# Mutating a nanobody against a glyoxalase

## The starting design

The starting design is a 112-residue nanobody set against a glyoxalase from Streptomycetaceae. Every complex described here is a computed model, and every binding outcome is a prediction drawn from such models.

Target sequence: MIGRLFSLVIDCPAPAELAGFYERLLTLARVEDSGDYVVLESPDGRERVTFQRVDGYRPPRWTDPGHPPQMHVDVLVADLDVAQEAVLALGATLLEGSDKPIGYRVYADPAGHPFCLVTHEGVTPPGPPAPGEEAGRPGPDDDR

Starting nanobody: EVQLVESGGGLVQAGGSLRLSCVASGITISDNALAWYRQPPGNERDWVATITPRRTSYADSVKGRFTVSRDNAKNTLYLQMNSLEPEDTATYYCWDSENQIWGQGTLVTVSS

Structure prediction before any mutation:
């Protein structure tokens, strides 16, 4: 065994503020709070998310190939409409998929990180749309 | 229905002690992550302490003065507050992370 997953670390400009969003979103409790990081943890200690201050933070941009997202969390919910209303009230921004009652929808957290709300039937959301570079090839054949 | 009810707040002189209680009903709290937060007058709610099955944790401003504990038989969370300072004046709330619910709050006033 080389090692075990200990924590997901999320870089952000304001750890205390962003951790507050995820306390509500992920049903986790704050167990450490310093000026430079905050740790959230599940009751049994099996789930751990750390928010780490980064000076000069530059958020990912969902469709910008110069600032692509690299990782995101999927959050399992019972009802996409109910959960959407809750996360928007917490300060999330809808990015993609607002019309579907089941499956998945894509949001940005208050620091700009993408995350998905998913139902059991949509536990594998697609990544962001391909950058226009590949779609910029001369008109592909659309017969499919 | 899940409910959290705080009690034990009141007026105390600086240097004094208070013990806050948070009684849970509609759930069993023995395996939950439970926390105390406080909201000073005119300010945002600040984290104070957390207890999980694995550990207790404290904000730097209260370490060594405050102790969080629970009594599973009484389904109750406690906050023992010693060496109180005027800056500890706030409404204190308990919170259950598993159920995502707050209590109504209990006011603590520390006079100089």
């Amino acid at each position: 065994m080389i090692g075990r997953l200990f924590s997901l670390v999320i870089d952000c400009p304001a750890p205390a503020e962003l951790a507050g969003f995820y306390e509500r979103l992920l049903t986790l409790a704050r167990v450490e709070d310093s000026g430079d990081y905050v740790v959230l943890e599940s009751p049994d200690g099996r789930e751990r998310v750390t928010f780490q201050r980064v000076d000069g933070y530059r958020p990912p941009r969902w469709t910008d190939p110069g600032h692509p997202p690299q990782m995101h969390v999927d959050v399992l919910v019972a009802d996409l409409d109910v959960a959407q209303e809750a996360v928007l009230a917490l300060g999330a921004t809808l990015l993609e998929g607002s019309d579907k009652p089941i499956g998945y929808r894509v949001y940005a957290d208050p620091a700009g990180h993408p995350f998905c709300l998913v139902t059991h039937e949509g536990v594998t959301p697609p990544g962001p749309p391909a950058p226009g570079e590949e779609a910029g090839r001369p008109g592909p054949d659309d017969d499919r | 229905e899940v409910q959290l009810v705080e009690s034990g707040g009141g007026l105390v002189q600086a240097g004094g002690s208070l013990r806050l209680s948070c009684v849970a009903s509609g759930i069993t709290i023995s395996d939950n992550a439970l926390a105390w937060y406080r909201q000073p007058p005119g300010n945002e709610r600040d984290w104070v302490a957390t207890i999980t099955p694995r550990r207790t944790s404290y904000a730097d401003s209260v370490k060594g003065r405050f102790t969080v504990s629970r009594d599973n038989a009484k389904n109750t969370l406690y906050l023992q507050m010693n060496s109180l300072e005027p800056e500890d004046t706030a409404t204190y709330y308990c919170w259950d992370s598993e159920n995502q619910i707050w209590g109504q709050g209990t006011l603590v006033t520390v006079s100089s």

Residues are numbered sequentially along each chain, not by an antibody scheme. The nanobody covers a target helix (Glu23, Arg24), the following loop and strand (Thr27 to Asp33), and a second segment (Glu41 to Gly45).

Framework Trp47 lies along the strand and, like CDR2 Thr50, hydrogen-bonds to the backbone of target Arg30. Framework Tyr37 and CDR3 Gln100 reach the helix, while CDR2 Arg55 forms salt bridges with target Glu32 and Glu41. Each trial mutates the best design so far, called the parent sequence.

## Trial 1: A33P, P53F and W95Y

As long as A33P, P53F and W95Y are included, the binder is predicted to fall far below the parent sequence. In the parent, CDR1 Ala33 and CDR2 Pro53 rest against target Pro43, and CDR3 Trp95 against target Ala29. The variant cannot be placed reliably on the target. Crowding around target Pro43 is plausible, but no single mutation can be blamed.

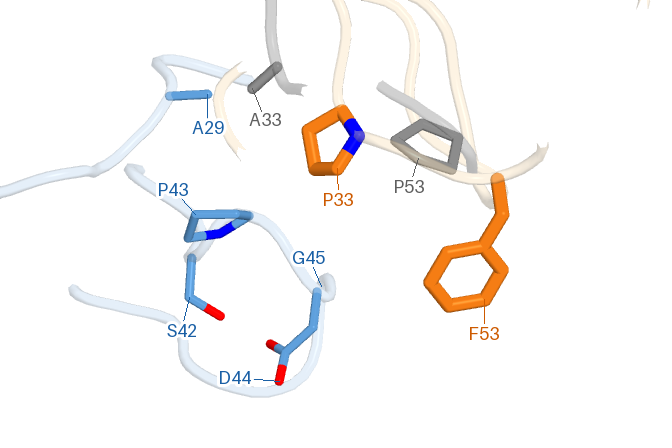
A33P and P53F near target Ala29 and Ser42 to Gly45, with old side chains gray, new ones orange and target residues blue. These views use one predicted model apiece and draw its polar contacts as dashes; the discussion ignores those that don't recur across predictions.

## Trial 2: T52F

Introduce T52F and what you get is a decline in predicted binding. CDR2 Thr52 only grazes target Val31 and Pro43, whereas phenylalanine presses against both, plus Ala29, Glu41 and Ser42. However, binder Pro53, Arg54 and Arg55 each lose a packing contact. In this sequence, the ring may gain its surface at its neighbors' expense.

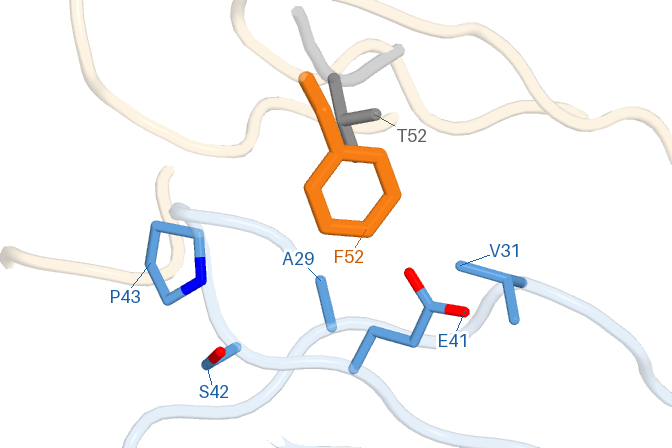
T52F beside target Ala29, Val31, Glu41, Ser42 and Pro43.

## Trial 3: T52L

Per the model, T52L probably leaves affinity about unchanged. Leucine reaches target Glu41, binder Trp95 gains contact with target Arg24, and binder Ser97 hydrogen-bonds to the backbone of target Leu28. Binder Arg54 loses target Asp44, so gains and losses may cancel. The parent sequence stays.

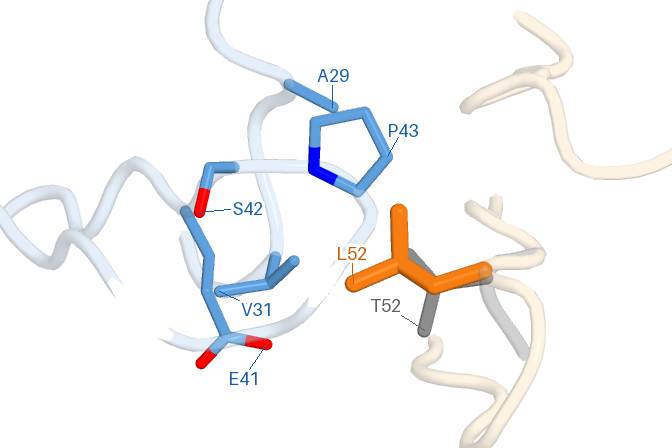
T52L beside target Ala29, Val31, Glu41, Ser42 and Pro43.

## Trial 4: A33V

Within the binder, the A33V mutation sharply decreases predicted affinity. Alanine's methyl group sits against target Pro43, and with valine no dependable binding arrangement emerges. The space is probably too tight for a branched side chain.

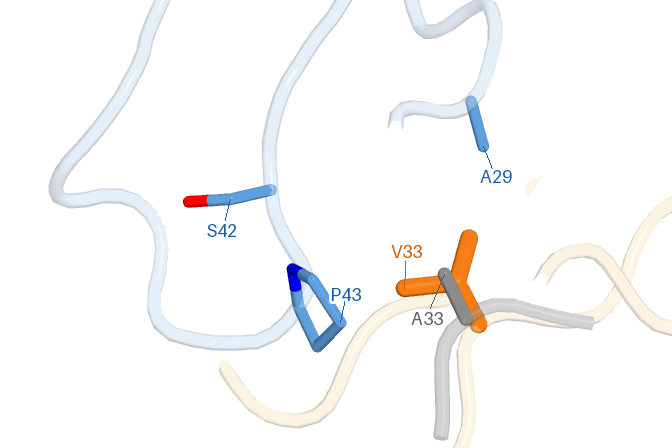
A33V near target Ala29, Ser42 and Pro43.

## Trial 5: R54F, R55T and S57D

For R54F, R55T and S57D in CDR2, the predicted call is much weaker binding. In the parent, Arg54 lies against target Asp44 and Gly45, Arg55 pairs with the target glutamates, and Ser57 hydrogen-bonds to the backbone of target Val31. The variant has no trustworthy placement. Removing two positive charges and adding a negative one likely suits this acidic surface poorly, even if it relieves repulsion between binder Arg54 and target Arg48.

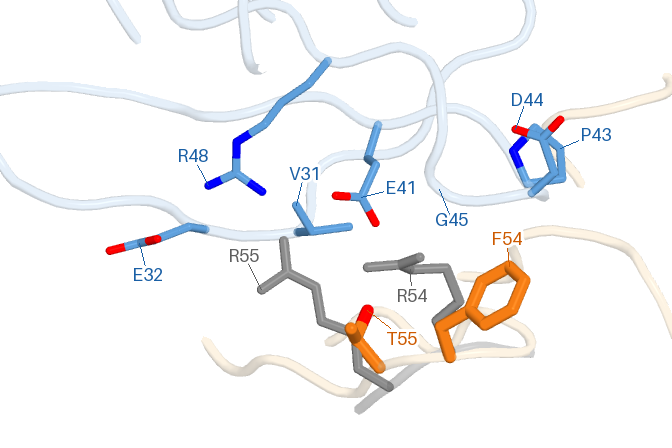
R54F and R55T near target Val31, Glu32, Glu41, Asp44 and Arg48.

## Trial 6: D31E

Of the two, the parent sequence and the D31E variant, neither is predicted to be the clearly better binder. Either acid at this CDR1 position only brushes target Pro43, so the extra methylene seems to find nothing useful. The mutation is not kept.

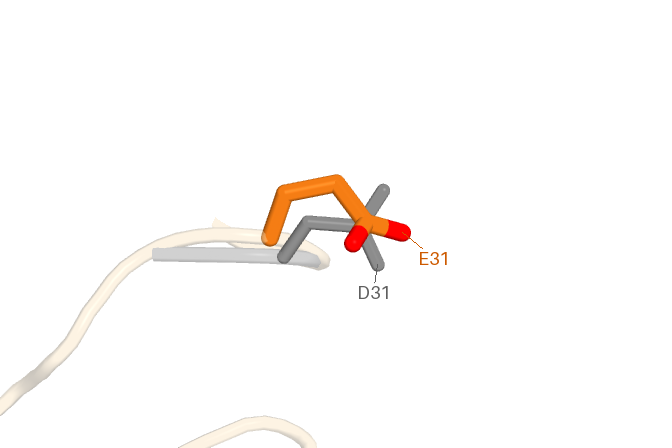
D31E, with no target residue close enough to be drawn.

## Trial 7: S97V

As long as S97V is included, the binder is expected to outbind the parent sequence. CDR3 Ser97 contacts target Ala29, while valine covers target Thr27 and Leu28 as well. A compact nonpolar group appears to fit this junction of loop and strand. Binder Trp95 also gains target Arg24, although binder Pro53 leaves target Pro43 and binder Gln100 loses its hydrogen bond to target Glu23. S97V joins the parent sequence.

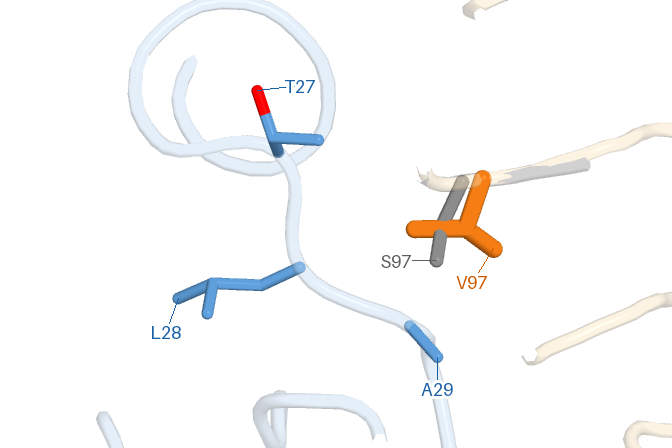
S97V beside target Thr27, Leu28 and Ala29.

## Trial 8: N32Y, L34M and T52F

Introduce N32Y, L34M and T52F and what you get is an improvement in predicted binding. CDR1 Asn32 has no steady contact, but tyrosine spans target Thr27 and Pro43 and hydrogen-bonds to the Thr27 backbone. Binder Phe52 covers target Ala29, Val31 and Pro43, a nonpolar patch suited to a ring. Neither leucine nor methionine at CDR1 position 34 steadily contacts the target. Binder Arg55 gains hydrogen bonds to the backbone of target Ser42 and Pro43.

T52F alone was unfavorable in the starting design, so its effect seems to depend on the surrounding sequence. The credit cannot be divided here, and all three mutations are carried forward.

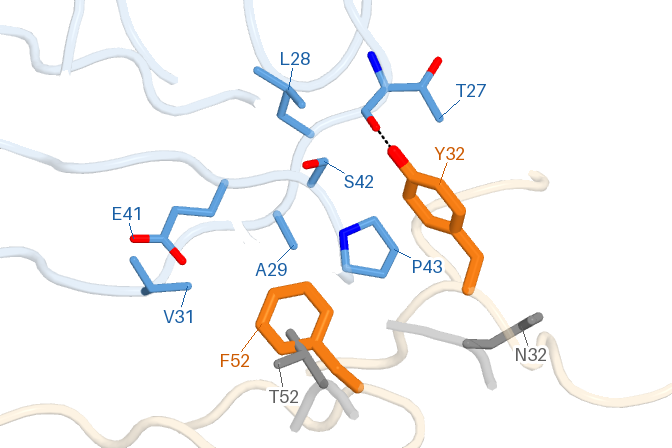
T52F and N32Y near target Thr27, Ala29, Val31 and Pro43.

## Trial 9: V97M

Per the model, V97M probably lowers affinity by a wide margin. Methionine keeps valine's contacts with target Thr27, Leu28 and Ala29 and extends to Pro43, but binder Tyr32 loses its hydrogen bond to target Thr27. The longer chain may intrude on the tyrosine, though the contacts hardly explain so large a drop.

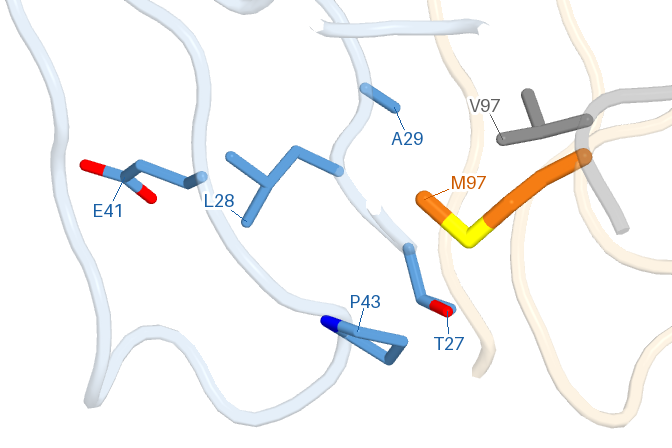
V97M near target Thr27, Leu28, Ala29, Glu41 and Pro43.

## Trial 10: Y32F, T50S and R55L

Within the binder, Y32F, T50S and R55L together greatly decrease predicted affinity. No reliable complex emerges. Phenylalanine lacks the hydroxyl that likely bonds to target Thr27, and leucine cannot replace arginine's salt bridge to target Glu41. Serine could in principle retain threonine's bond to target Arg30. Lost polar contacts are a reasonable explanation, but the mutations are not separated.

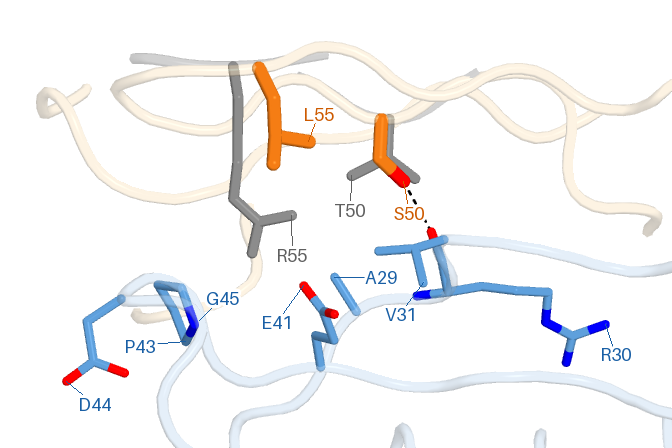
R55L and T50S near target Arg30, Val31, Glu41 and Pro43.

## Trial 11: Y32S, F52S and E98K

For Y32S, F52S and E98K, the predicted call is reduced binding. Both serines merely skim target Pro43, giving up the rings' packing and the hydrogen bond to target Thr27. Binder Arg55 and Gln100 also lose their bonds to the target backbone. CDR3 position 98 hardly reaches target Thr27 with either charge, so the missing rings are the likelier cause.

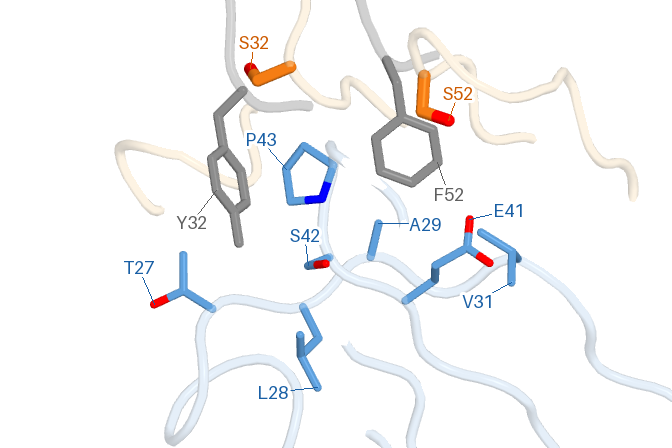
F52S and Y32S near target Thr27, Ala29, Val31 and Pro43.

## Trial 12: M34L, F52T and E98T

Of the two, the parent sequence and the variant with M34L, F52T and E98T, the better predicted binder is the parent. Threonine at 52 gives up the ring's packing against target Ala29, Val31 and Pro43, while binder positions 34 and 98 still make little or no contact. Binder Tyr32, though unchanged, loses its hold on target Thr27 and Pro43. This suggests that it needs support, perhaps from Phe52 or Met34.

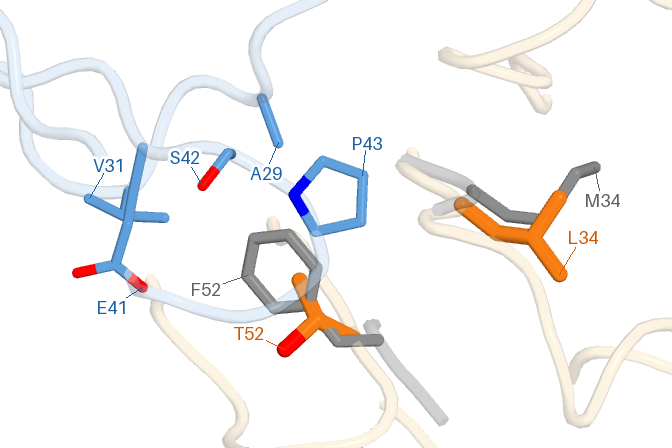
F52T and M34L, shown with target Ala29, Val31, Glu41, Ser42 and Pro43.

## Trial 13: R55Y

As long as R55Y is included, the binder is predicted to underperform the parent sequence severely. Arginine pairs with target Glu41 and hydrogen-bonds to the backbone of target Ser42 and Pro43, whereas the variant finds no convincing placement. A neutral ring presumably cannot reproduce that network, and here the loss traces to a single position.

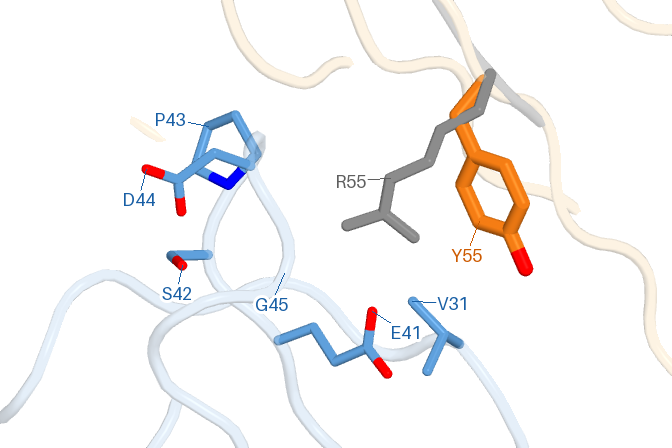
R55Y, laid onto the parent's pose, near target Val31 and Glu41 to Gly45.

## Trial 14: V97S

Introduce V97S and what you get is a steep decline in predicted binding. Valine lies across target Thr27, Leu28 and Ala29, and restoring serine leaves the complex uncertain. This agrees with trial 7 in favoring valine, though the contacts do not explain why serine is so much more costly now.

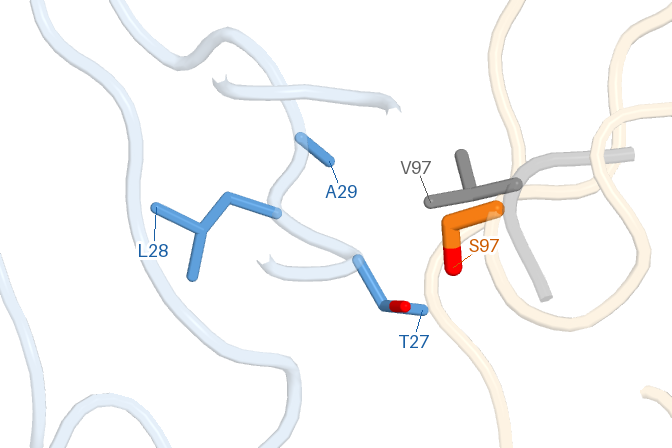
V97S beside target Thr27, Leu28 and Ala29.

## Trial 15: Y32A, R55N and Q100E

Per the model, combining Y32A, R55N and Q100E probably lowers affinity drastically. In the parent, these binder positions hold target Thr27, Glu41 to Pro43, and Arg24, respectively. The variant cannot be positioned with confidence. Losing Arg55 might be enough, given trial 13, but the missing ring and added negative charge may also matter.

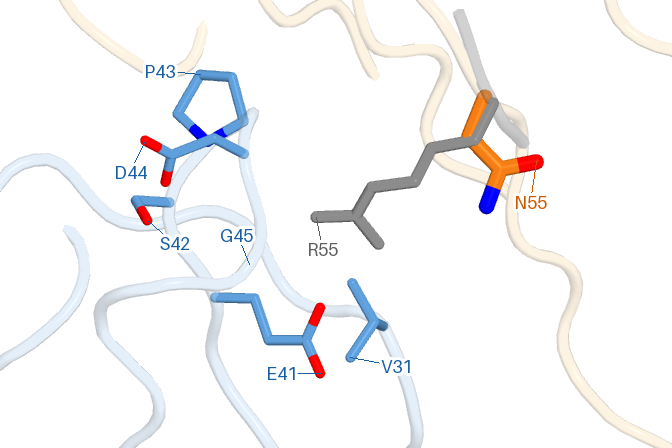
R55N, laid onto the parent's pose, near target Val31 and Glu41 to Gly45.

## The final design: N32Y, L34M, T52F and S97V

The best design is the one from trial 8. It is predicted to bind far better than the start, with moderate confidence in its modeled interface.

Final nanobody: EVQLVESGGGLVQAGGSLRLSCVASGITISDYAMAWYRQPPGNERDWVATIFPRRTSYADSVKGRFTVSRDNAKNTLYLQMNSLEPEDTATYYCWDVENQIWGQGTLVTVSS

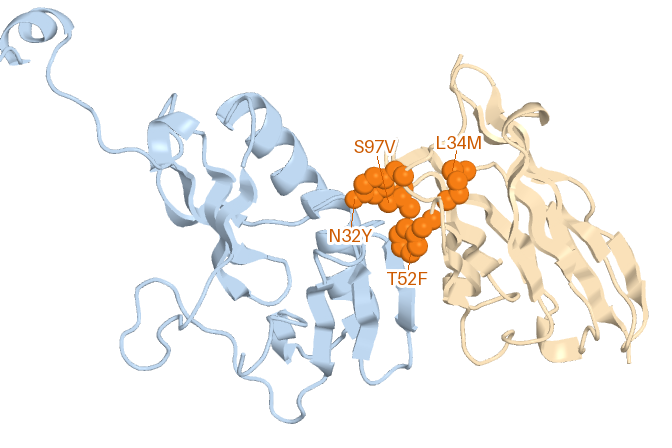
The final complex, with the target pale blue, the binder pale orange and the side chains changed by N32Y, L34M, T52F and S97V as orange spheres.

## What this target wants from a binder

The predictions favor valine at binder position 97, against target Thr27 to Ala29, and arginine at 55, facing target Glu41 and the nearby backbone. They also favor Tyr32 and Phe52 around target Pro43, as a combination that includes Met34. Binder Tyr37, Trp47 and Thr50 hydrogen-bond to target Glu23 or Arg30 in both the starting and final designs, and binder Trp95 and Gln100 rest against target Arg24, although none of these five is tested alone.

The models argue against enlarging binder Ala33, replacing Arg55 with a neutral residue, stripping away the aromatic pair, or putting serine or methionine at 97. Extra contact alone is not enough: they favor side chains that fill the available space while preserving the hydrogen bonds and salt bridge around target Pro43.